# Nanobody design against an ArsR/SmtB family transcription factor

The target is an ArsR/SmtB family transcription factor from *Facklamia lactis*.

Target sequence: MNYEKLSDTLKSIADPNRLQIIELLSCGGLKACEILEFFNFSQPTLSYHMKVLCSEDLVHKSKEGRWIFYTLNEDKIAEIDSHLHQIFTKDKDHCLCDPIIKQRKKEKSND

Starting nanobody, numbered sequentially along the chain: QVQLQESGGGLVQAGGSLRLSCAASGNIFSPFMLGWYRQAPGKEREFVAAILGEKKILYADSVKGRFTISRDNAKNTVYLQMNSLKPEDTAVYYCASFKQTYWGQGTQVTVSS

A model of the two together, with the target as the first chain:
């Protein structure tokens, strides 16, 4: 995973409906008709959202008989969560700026 | 945790009405789905009603036709209108978010005969 790929994935979830669909699927897989029961939008709108989520491997689409069934890709979600956590978390022990900050304080103190 | 605050409980005579409110504070994530549960003394917590997403509403059979759940998105608040109250409705009423991750403190409803 690199910054460009992560950015594309984040763009795919940067939508209120798609965030809500992901949260709904975290409880288990659902048919297209079942997902629609939670939203006011149409089947074509759902198909668009699911296409976006599937294109970034966040959701798996399967055909079970005549039904379209959607499941969350939990491994992909966990990977993204881990990458975001790493980017957002302040790591004082591994910060490149920490030696610079300590050296600046020592020099100011001796002045 | 998300701060959910129930209010509107109290003492009411059988046949009376109460309106419960569940508000999320402005600095917490607004729940897409909210539900009401209740717990009478010595009993397990039971489902009462839920508003799921934009349009899906569920009621327990014991409250159907008497209770109405609604949402005011402008106030970030979910309501439970309780009509034709019975002594068996006596319980602490809790609101909870989707997957029951966030719970309120509860509000006491007491229905006297």
């Amino acid at each position: 995973m690199n910054y460009e790929k992560l950015s594309d994935t984040l763009k795919s979830i940067a939508d209120p409906n798609r965030l809500q669909i992901i949260e709904l699927l975290s409880c288990g897989g659902l048919k297209a008709c079942e997902i629609l029961e939670f939203f006011n939008f149409s089947q074509p709108t759902l198909s668009y959202h699911m296409k976006v989520l599937c294109s970034e491997d966040l959701v798996h689409k399967s055909k079970e008989g005549r039904w379209i069934f959607y499941t969350l890709n939990e491994d992909k979600i966990a990977e993204i969560d881990s990458h975001l956590h790493q980017i957002f978390t302040k790591d004082k022990d591994h910060c490149l700026c920490d030696p610079i900050i300590k050296q600046r304080k020592k020099e100011k103190s001796n002045d | 945790q998300v701060q959910l605050q129930e209010s509107g409980g109290g003492l009411v005579q059988a046949g009376g009405s109460l309106r419960l409110s569940c508000a999320a504070s402005g600095n917490i994530f607004s729940p897409f789905m909210l539900g009401w549960y209740r717990q009478a003394p010595g009993k397990e917590r039971e489902f009462v009603a839920a508003i799921l997403g934009e349009k899906k509403i569920l009621y327990a059979d014991s409250v159907k036709g008497r209770f109405t759940i609604s949402r005011d998105n402008a106030k970030n608040t979910v309501y439970l209108q309780m009509n034709s109250l019975k002594p068996e409705d006596t319980a602490v009423y809790y609101c909870a978010s989707f997957k029951q991750t966030y719970w309120g403190q509860g509000t006491q409803v007491t229905v006297s005969s």

All structures and changes in binding described here are computed predictions, and none has been tested experimentally.

## CDR1 and CDR2 around the target's Phe38 and Phe39

The first variant changes the binder's Leu52 to Glu. This CDR2 leucine rests against the target's Phe38. Predicted binding is weaker than for the starting design, and the complex can no longer be modeled with confidence. A carboxylate is probably a poor partner for the nonpolar ring, and Leu52 stays.

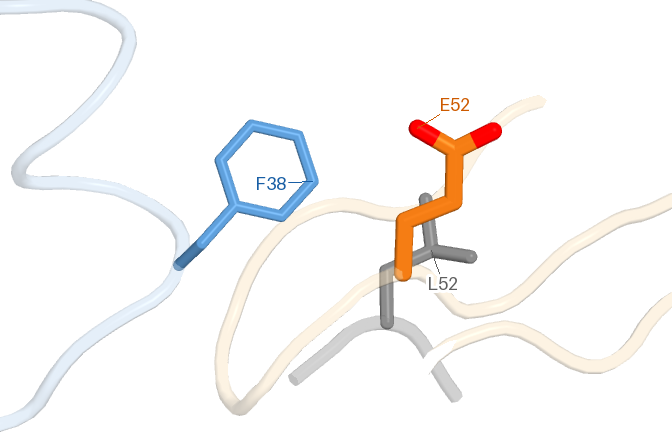
Leu52 to Glu beside the target's Phe38, with the old side chain gray, the new one orange and target residues blue. Dashes in these pictures mark polar contacts in a single prediction; some don't hold up in repeat predictions, and the text doesn't count them.

In CDR1, Phe32 to Tyr adds a hydroxyl to a ring that contacts the target's Gln20 and Phe39. The variant ranks lower than the starting design. Its placement is uncertain, so contacts cannot explain the loss, though the hydroxyl may be hard to accommodate.

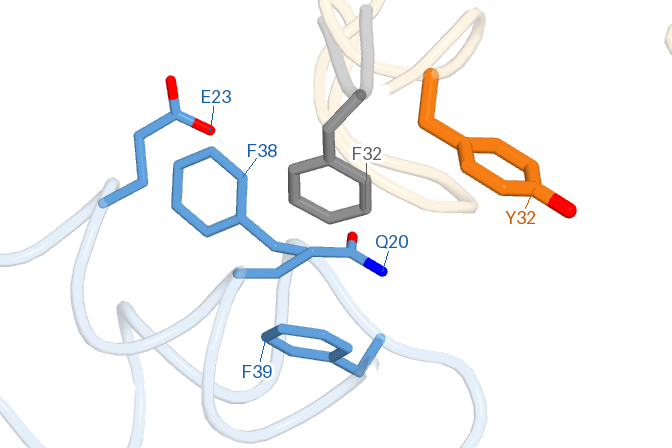
Phe32 to Tyr, with the target's Gln20, Glu23, Phe38 and Phe39.

Met33 to Val alters the next CDR1 residue, which only grazes the target's Leu24 and Phe38. The replacement is predicted to diminish binding, and the starting design is retained. No reliable binding geometry emerges. The shorter, branched valine might support the loop differently from methionine.

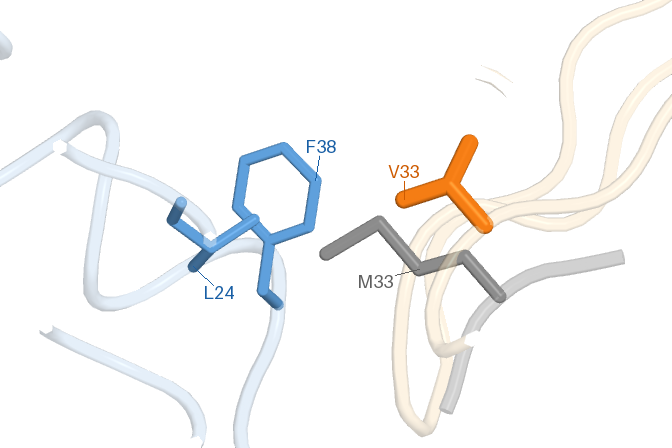
Met33 to Val near the target's Leu24 and Phe38.

## CDR3 along the helix bearing the target's Glu23 and Cys27

Phe98 to Arg replaces a CDR3 ring that lies against the target's Glu23 and Cys27. Predicted affinity is essentially unchanged. Arg98 keeps the Cys27 contact, loses the one with Glu23 and forms a hydrogen bond to the target's Ser26. The polar gain may offset the lost packing. The replacement is not carried forward.

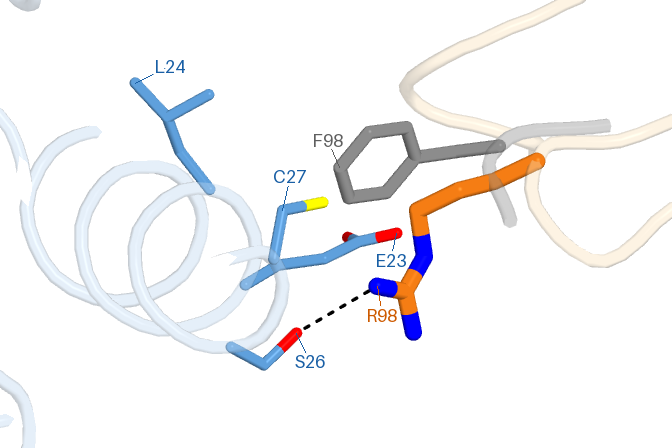
Phe98 to Arg, with the target's Glu23, Leu24, Ser26 and Cys27.

## CDR2 facing target residues 17–24 and 37–40

Glu54 to Gln removes a negative charge from CDR2. The glutamate makes a backbone-to-backbone hydrogen bond with the target's Phe38, touches Phe39 and Asn40, and hydrogen bonds to the Asn40 backbone. Predicted binding is stronger, making this the best design so far.

Gln54 keeps both hydrogen bonds and the Phe39 contact, gives up the packing against Asn40, and adds hydrogen bonds to the target's Asn17 and Gln20. The binder's Phe32 also gains contact with the target's Glu23. An amide can donate hydrogen bonds as well as accept them, which likely suits these polar neighbors better than a carboxylate.

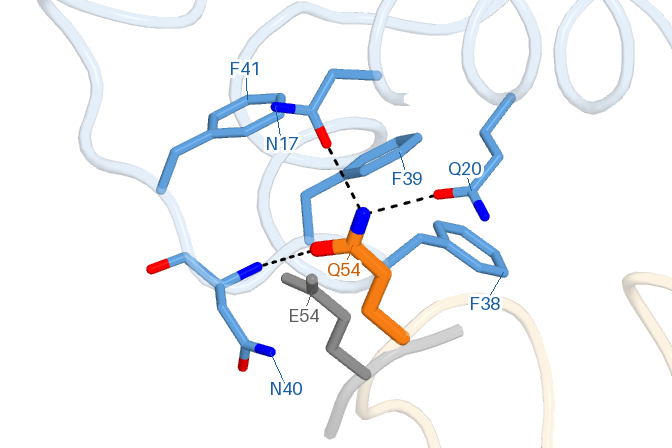
Glu54 to Gln, with the target's Asn17, Gln20 and Phe38 through Phe41.

With Gln54 in place, Gly53 to Phe puts a ring where the binder has no side chain and only brushes the target's Phe38. Predicted affinity rises sharply, and the design carrying Phe53 and Gln54 becomes the best so far.

The ring settles against the target's Gln20, Glu23, Leu24, Phe38 and Phe39, and the binder's Lys55 gains a backbone-to-backbone hydrogen bond with Phe38. Meanwhile, the binder's Phe32 loses its contacts with the target's Gln20, Glu23 and Phe39, and Gln54 no longer bonds to Gln20. Phe53 appears to take over this largely nonpolar patch and bury it more effectively.

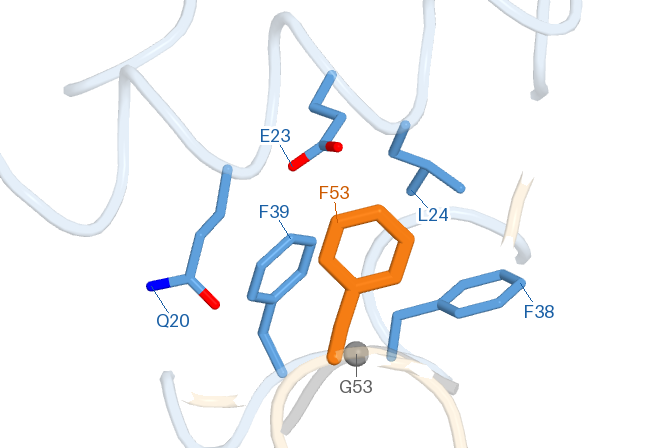
Gly53 to Phe among the target's Gln20, Glu23, Leu24, Phe38 and Phe39.

Gln54 to Glu restores the binder's original residue, now beside Phe53. The glutamine touches the target's Phe39 and hydrogen bonds to Asn17 and the backbones of Phe38 and Asn40. This variant ranks lower than the best design so far. Glu54 holds the bonds to the backbone but loses Asn17, suggesting that the amide still matters with the ring next door.

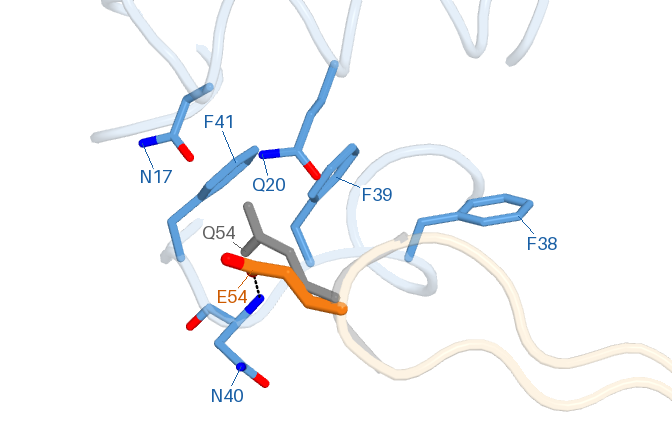
Gln54 to Glu near the target's Asn17, Gln20 and Phe38 through Phe41.

Gln54 to Met exchanges the same amide, the partner of the target's Asn17, for a nonpolar chain of similar length. Predicted binding is much weaker, so Gln54 stays. Methionine retains the backbone pairing with the target's Phe38 and touches Phe39 and Asn40, but the hydrogen bonds to Asn17 and the Asn40 backbone disappear. Losing both plausibly explains why it fares worse than glutamate.

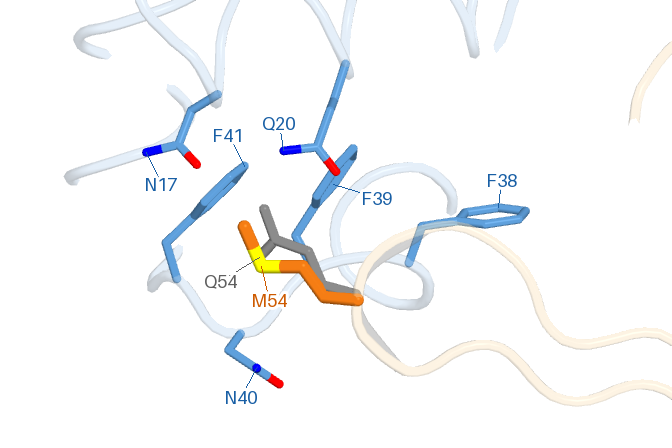
Gln54 to Met, with the target's Asn17, Gln20 and Phe38 through Phe41.

Phe53 to His gives the binder a smaller, more polar ring where phenylalanine meets the target's Gln20, Glu23, Leu24, Phe38 and Phe39. Predicted affinity falls steeply. Of those partners, His53 touches only Gln20. Aromatic character alone seems insufficient, perhaps because histidine's nitrogens are costly to bury among nonpolar side chains.

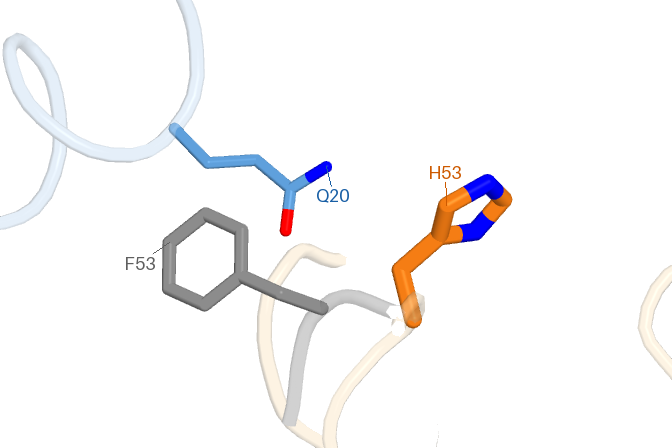
Phe53 to His by the target's Gln20, with the old binder superimposed on the new pose.

Phe53 to Ile sets a branched hydrocarbon in place of the ring that contacts the target's Leu24, Phe38 and their neighbors. The variant ranks far lower, and the model cannot place it reliably. Isoleucine is hydrophobic, so the likely difficulty is shape: it branches next to the backbone and has less reach.

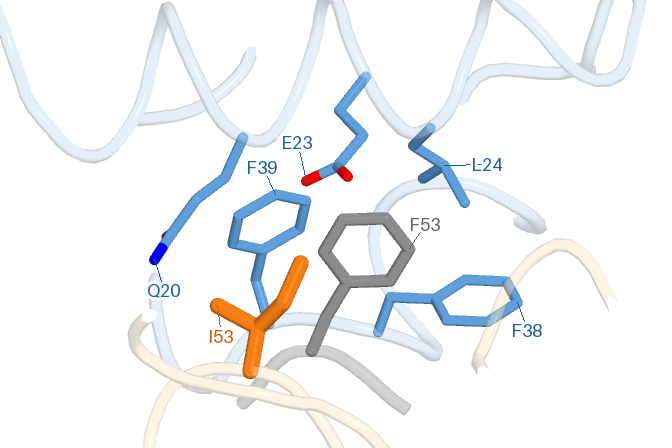
Phe53 to Ile, with the target's Gln20, Glu23, Leu24, Phe38 and Phe39.

Leu52 to Lys brings a positive charge to a binder position that leans on the target's Phe38. This is predicted to diminish binding greatly, leaving no dependable model of the complex. Since glutamate also loses ground here in the starting design, the position probably prefers a nonpolar side chain to a charge of either sign.

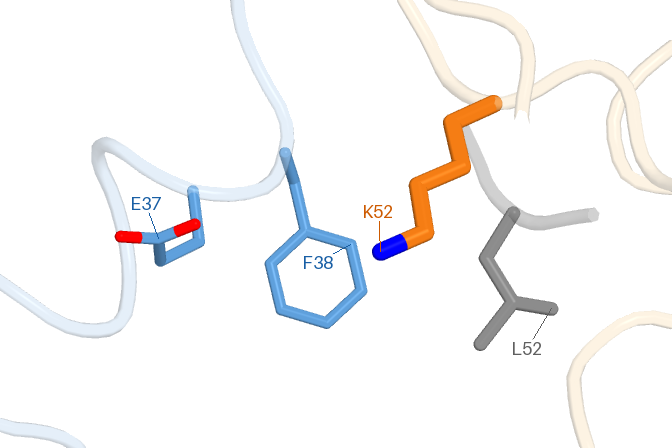
Leu52 to Lys beside the target's Glu37 and Phe38.

Phe53 to Asn substitutes a short amide for the binder ring that bridges the target's Leu24 and Phe38 regions. Predicted binding is far weaker than for the best design so far. The bound arrangement is uncertain, but asparagine is presumably too small and polar to cover this surface.

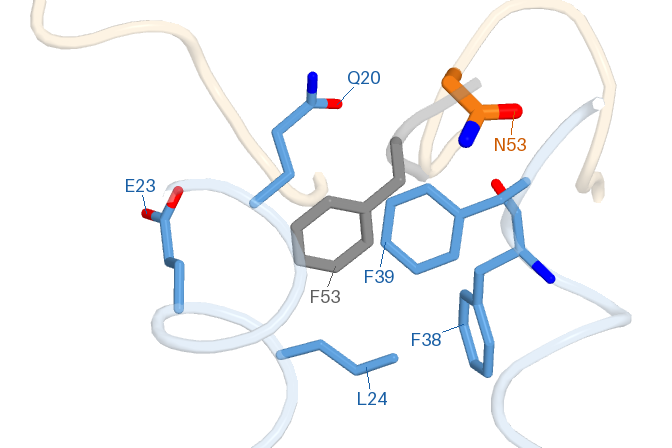
Phe53 to Asn, overlaid on the earlier pose, with the target's Gln20, Glu23, Leu24, Phe38 and Phe39.

Lys55 to Tyr changes a CDR2 residue that lies along the target's Glu37 and Phe39 and hydrogen bonds to the backbones of Phe38 and Phe39. The result is a large fall in predicted affinity. Tyr55 preserves the backbone pairing with Phe38 and touches the target's Asn40, but loses the other interactions. A rigid ring may be unable to follow the path of the flexible lysine, and removing a positive charge near Glu37 could add to the cost.

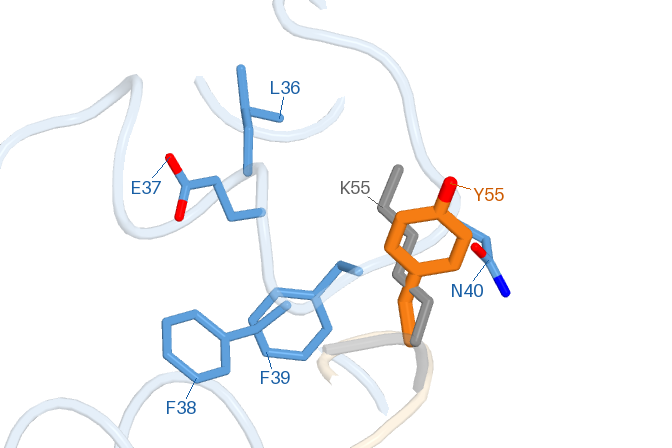
Lys55 to Tyr alongside the target's Leu36 through Asn40.

Phe53 to Ser leaves a small hydroxyl side chain where the binder's ring reaches the target's Gln20, Glu23, Leu24, Phe38 and Phe39. It ranks much lower than the best design so far, with no trustworthy placement on the target. Like the original glycine, serine probably leaves most of the patch unfilled.

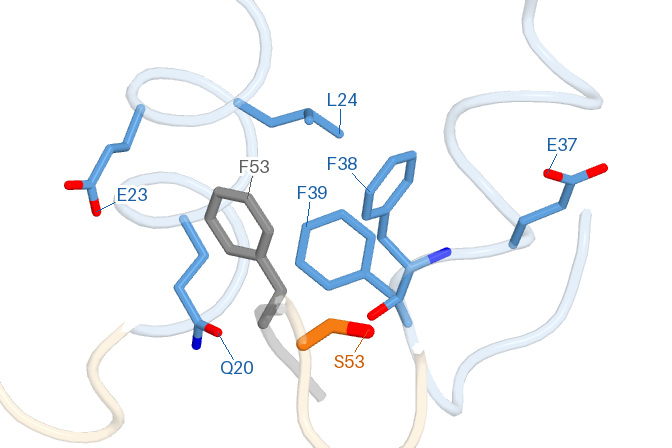
Phe53 to Ser, overlaid on the earlier pose, with the target's Gln20, Glu23, Leu24 and Glu37 through Phe39.

Leu52 to Ile moves the branch point of a binder side chain that contacts the target's Phe38. Predicted binding is weaker, and leucine is kept. Ile52 still touches Phe38, so the contacts do not account for the difference. A subtle change in fit or loop geometry is possible.

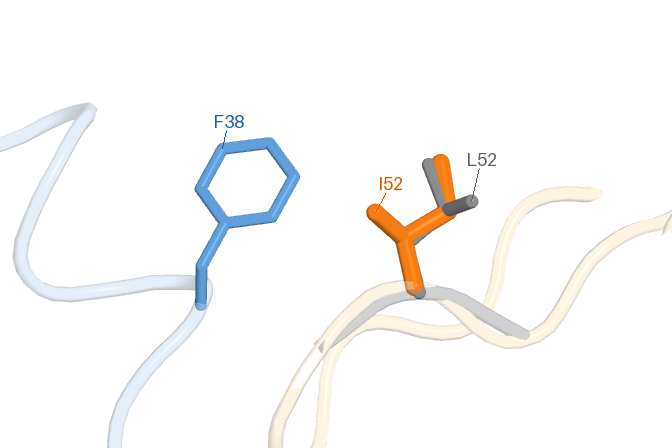
Leu52 to Ile next to the target's Phe38.

Phe53 to Leu offers an aliphatic side chain to the ring's target partners, Gln20, Glu23, Leu24, Phe38 and Phe39. Predicted affinity falls, though less than with isoleucine at this position. Leu53 reaches all of them except Glu23, and the binder's Gln54 regains its hydrogen bond to the target's Gln20. Branching farther from the backbone may let leucine enter the site while covering less of it than phenylalanine.

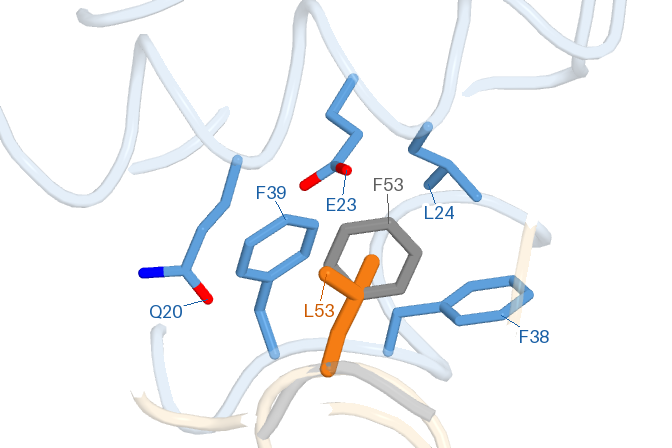
Phe53 to Leu among the target's Gln20, Glu23, Leu24, Phe38 and Phe39.

Phe53 to Pro trades the side chain that extends to the target's Leu24, Phe38 and Phe39 for one that closes back onto the binder's backbone. The replacement is predicted to diminish binding severely, and the geometry of the complex is unresolved. Proline lacks reach and might also distort the loop beside the backbone hydrogen bonds of the binder's Gln54 and Lys55.

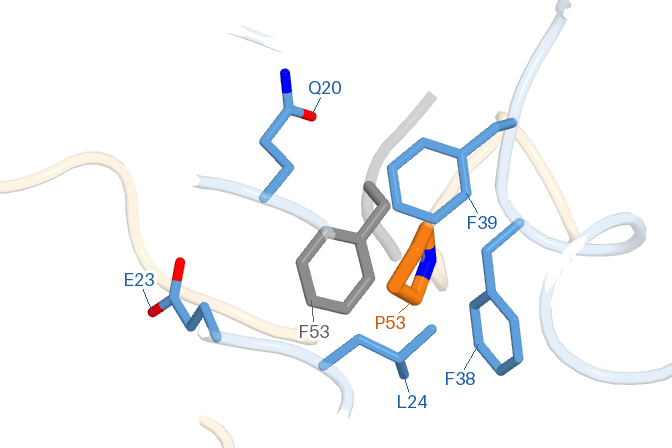
Phe53 to Pro, overlaid on the earlier pose, with the target's Gln20, Glu23, Leu24, Phe38 and Phe39.

Phe53 to Val shortens the binder side chain that covers the patch around the target's Leu24 and Phe38. The variant ranks far lower and yields no convincing bound model. Valine shares isoleucine's branch next to the backbone and is smaller still, so the same mismatch in shape may apply.

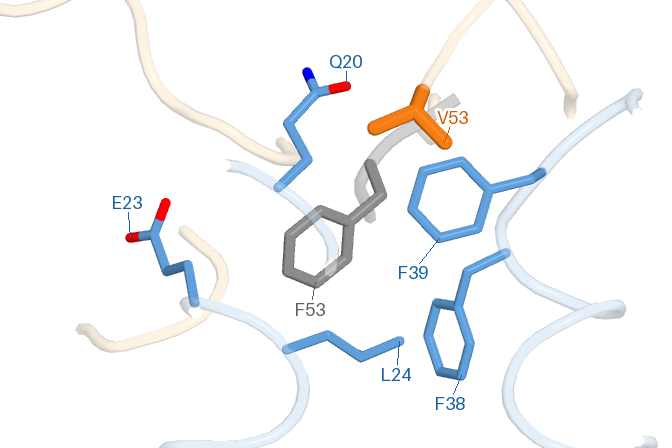
Phe53 to Val, with the target's Gln20, Glu23, Leu24, Phe38 and Phe39.

Phe53 to Met puts a flexible, unbranched chain where the ring contacts the target's Gln20, Glu23, Leu24, Phe38 and Phe39. Predicted binding is weaker than for the best design so far. Met53 reaches all the same residues, and the binder's Met33 gains contact with Glu23, so missing partners do not explain the result. A flat, rigid ring may fit more closely against the target's phenylalanines and lose less freedom on binding.

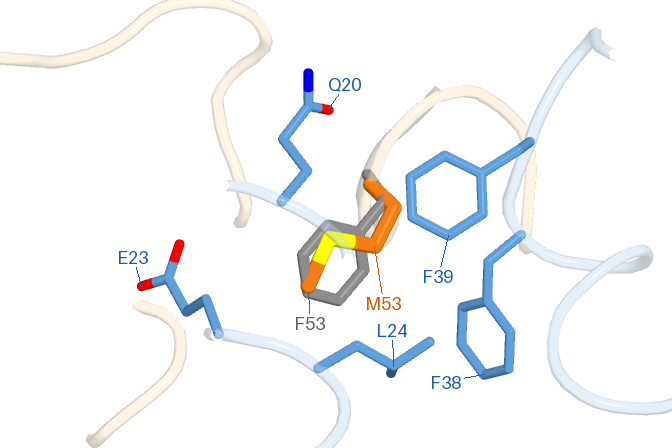
Phe53 to Met among the target's Gln20, Glu23, Leu24, Phe38 and Phe39.

## The interface as a whole

The best design overall carries Gly53 to Phe and Glu54 to Gln. It ranks far higher than the starting design, and its interface is predicted with confidence.

Final nanobody sequence: QVQLQESGGGLVQAGGSLRLSCAASGNIFSPFMLGWYRQAPGKEREFVAAILFQKKILYADSVKGRFTISRDNAKNTVYLQMNSLKPEDTAVYYCASFKQTYWGQGTQVTVSS

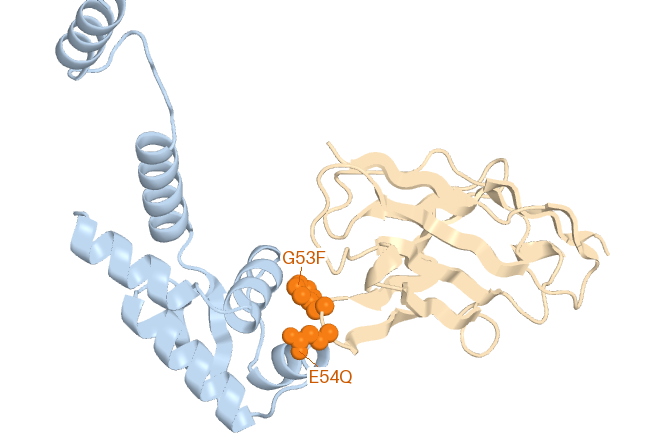
The whole final complex, with the target pale blue, the binder pale orange and side chains that differ from the start as orange spheres.

The predictions favor an interface carried by CDR2 positions 52 to 56. At binder position 53, they call for a large hydrophobic side chain that spans the target's Gln20, Glu23, Leu24, Phe38 and Phe39. Phenylalanine is the best of those tried, with leucine and methionine as partial substitutes. Position 54 favors glutamine, which hydrogen bonds to the target's Asn17 as well as the backbones of Phe38 and Asn40.

On either side, the modeled interface prefers leucine at 52, against the target's Phe38, and lysine over tyrosine at 55, along the target's Glu37 and Phe39. The binder's Lys56 forms a salt bridge with Glu37, and its Lys99 hydrogen bonds to the target's Ser26, although no variant tests either lysine. Position 98 accepts phenylalanine or arginine about equally in the starting design.

The choices to avoid, according to these predictions, are small, polar or beta-branched residues and proline at 53, a charge or isoleucine at 52, and glutamate or methionine at 54. In CDR1, tyrosine at 32 and valine at 33 are also disfavored, at least in the starting design.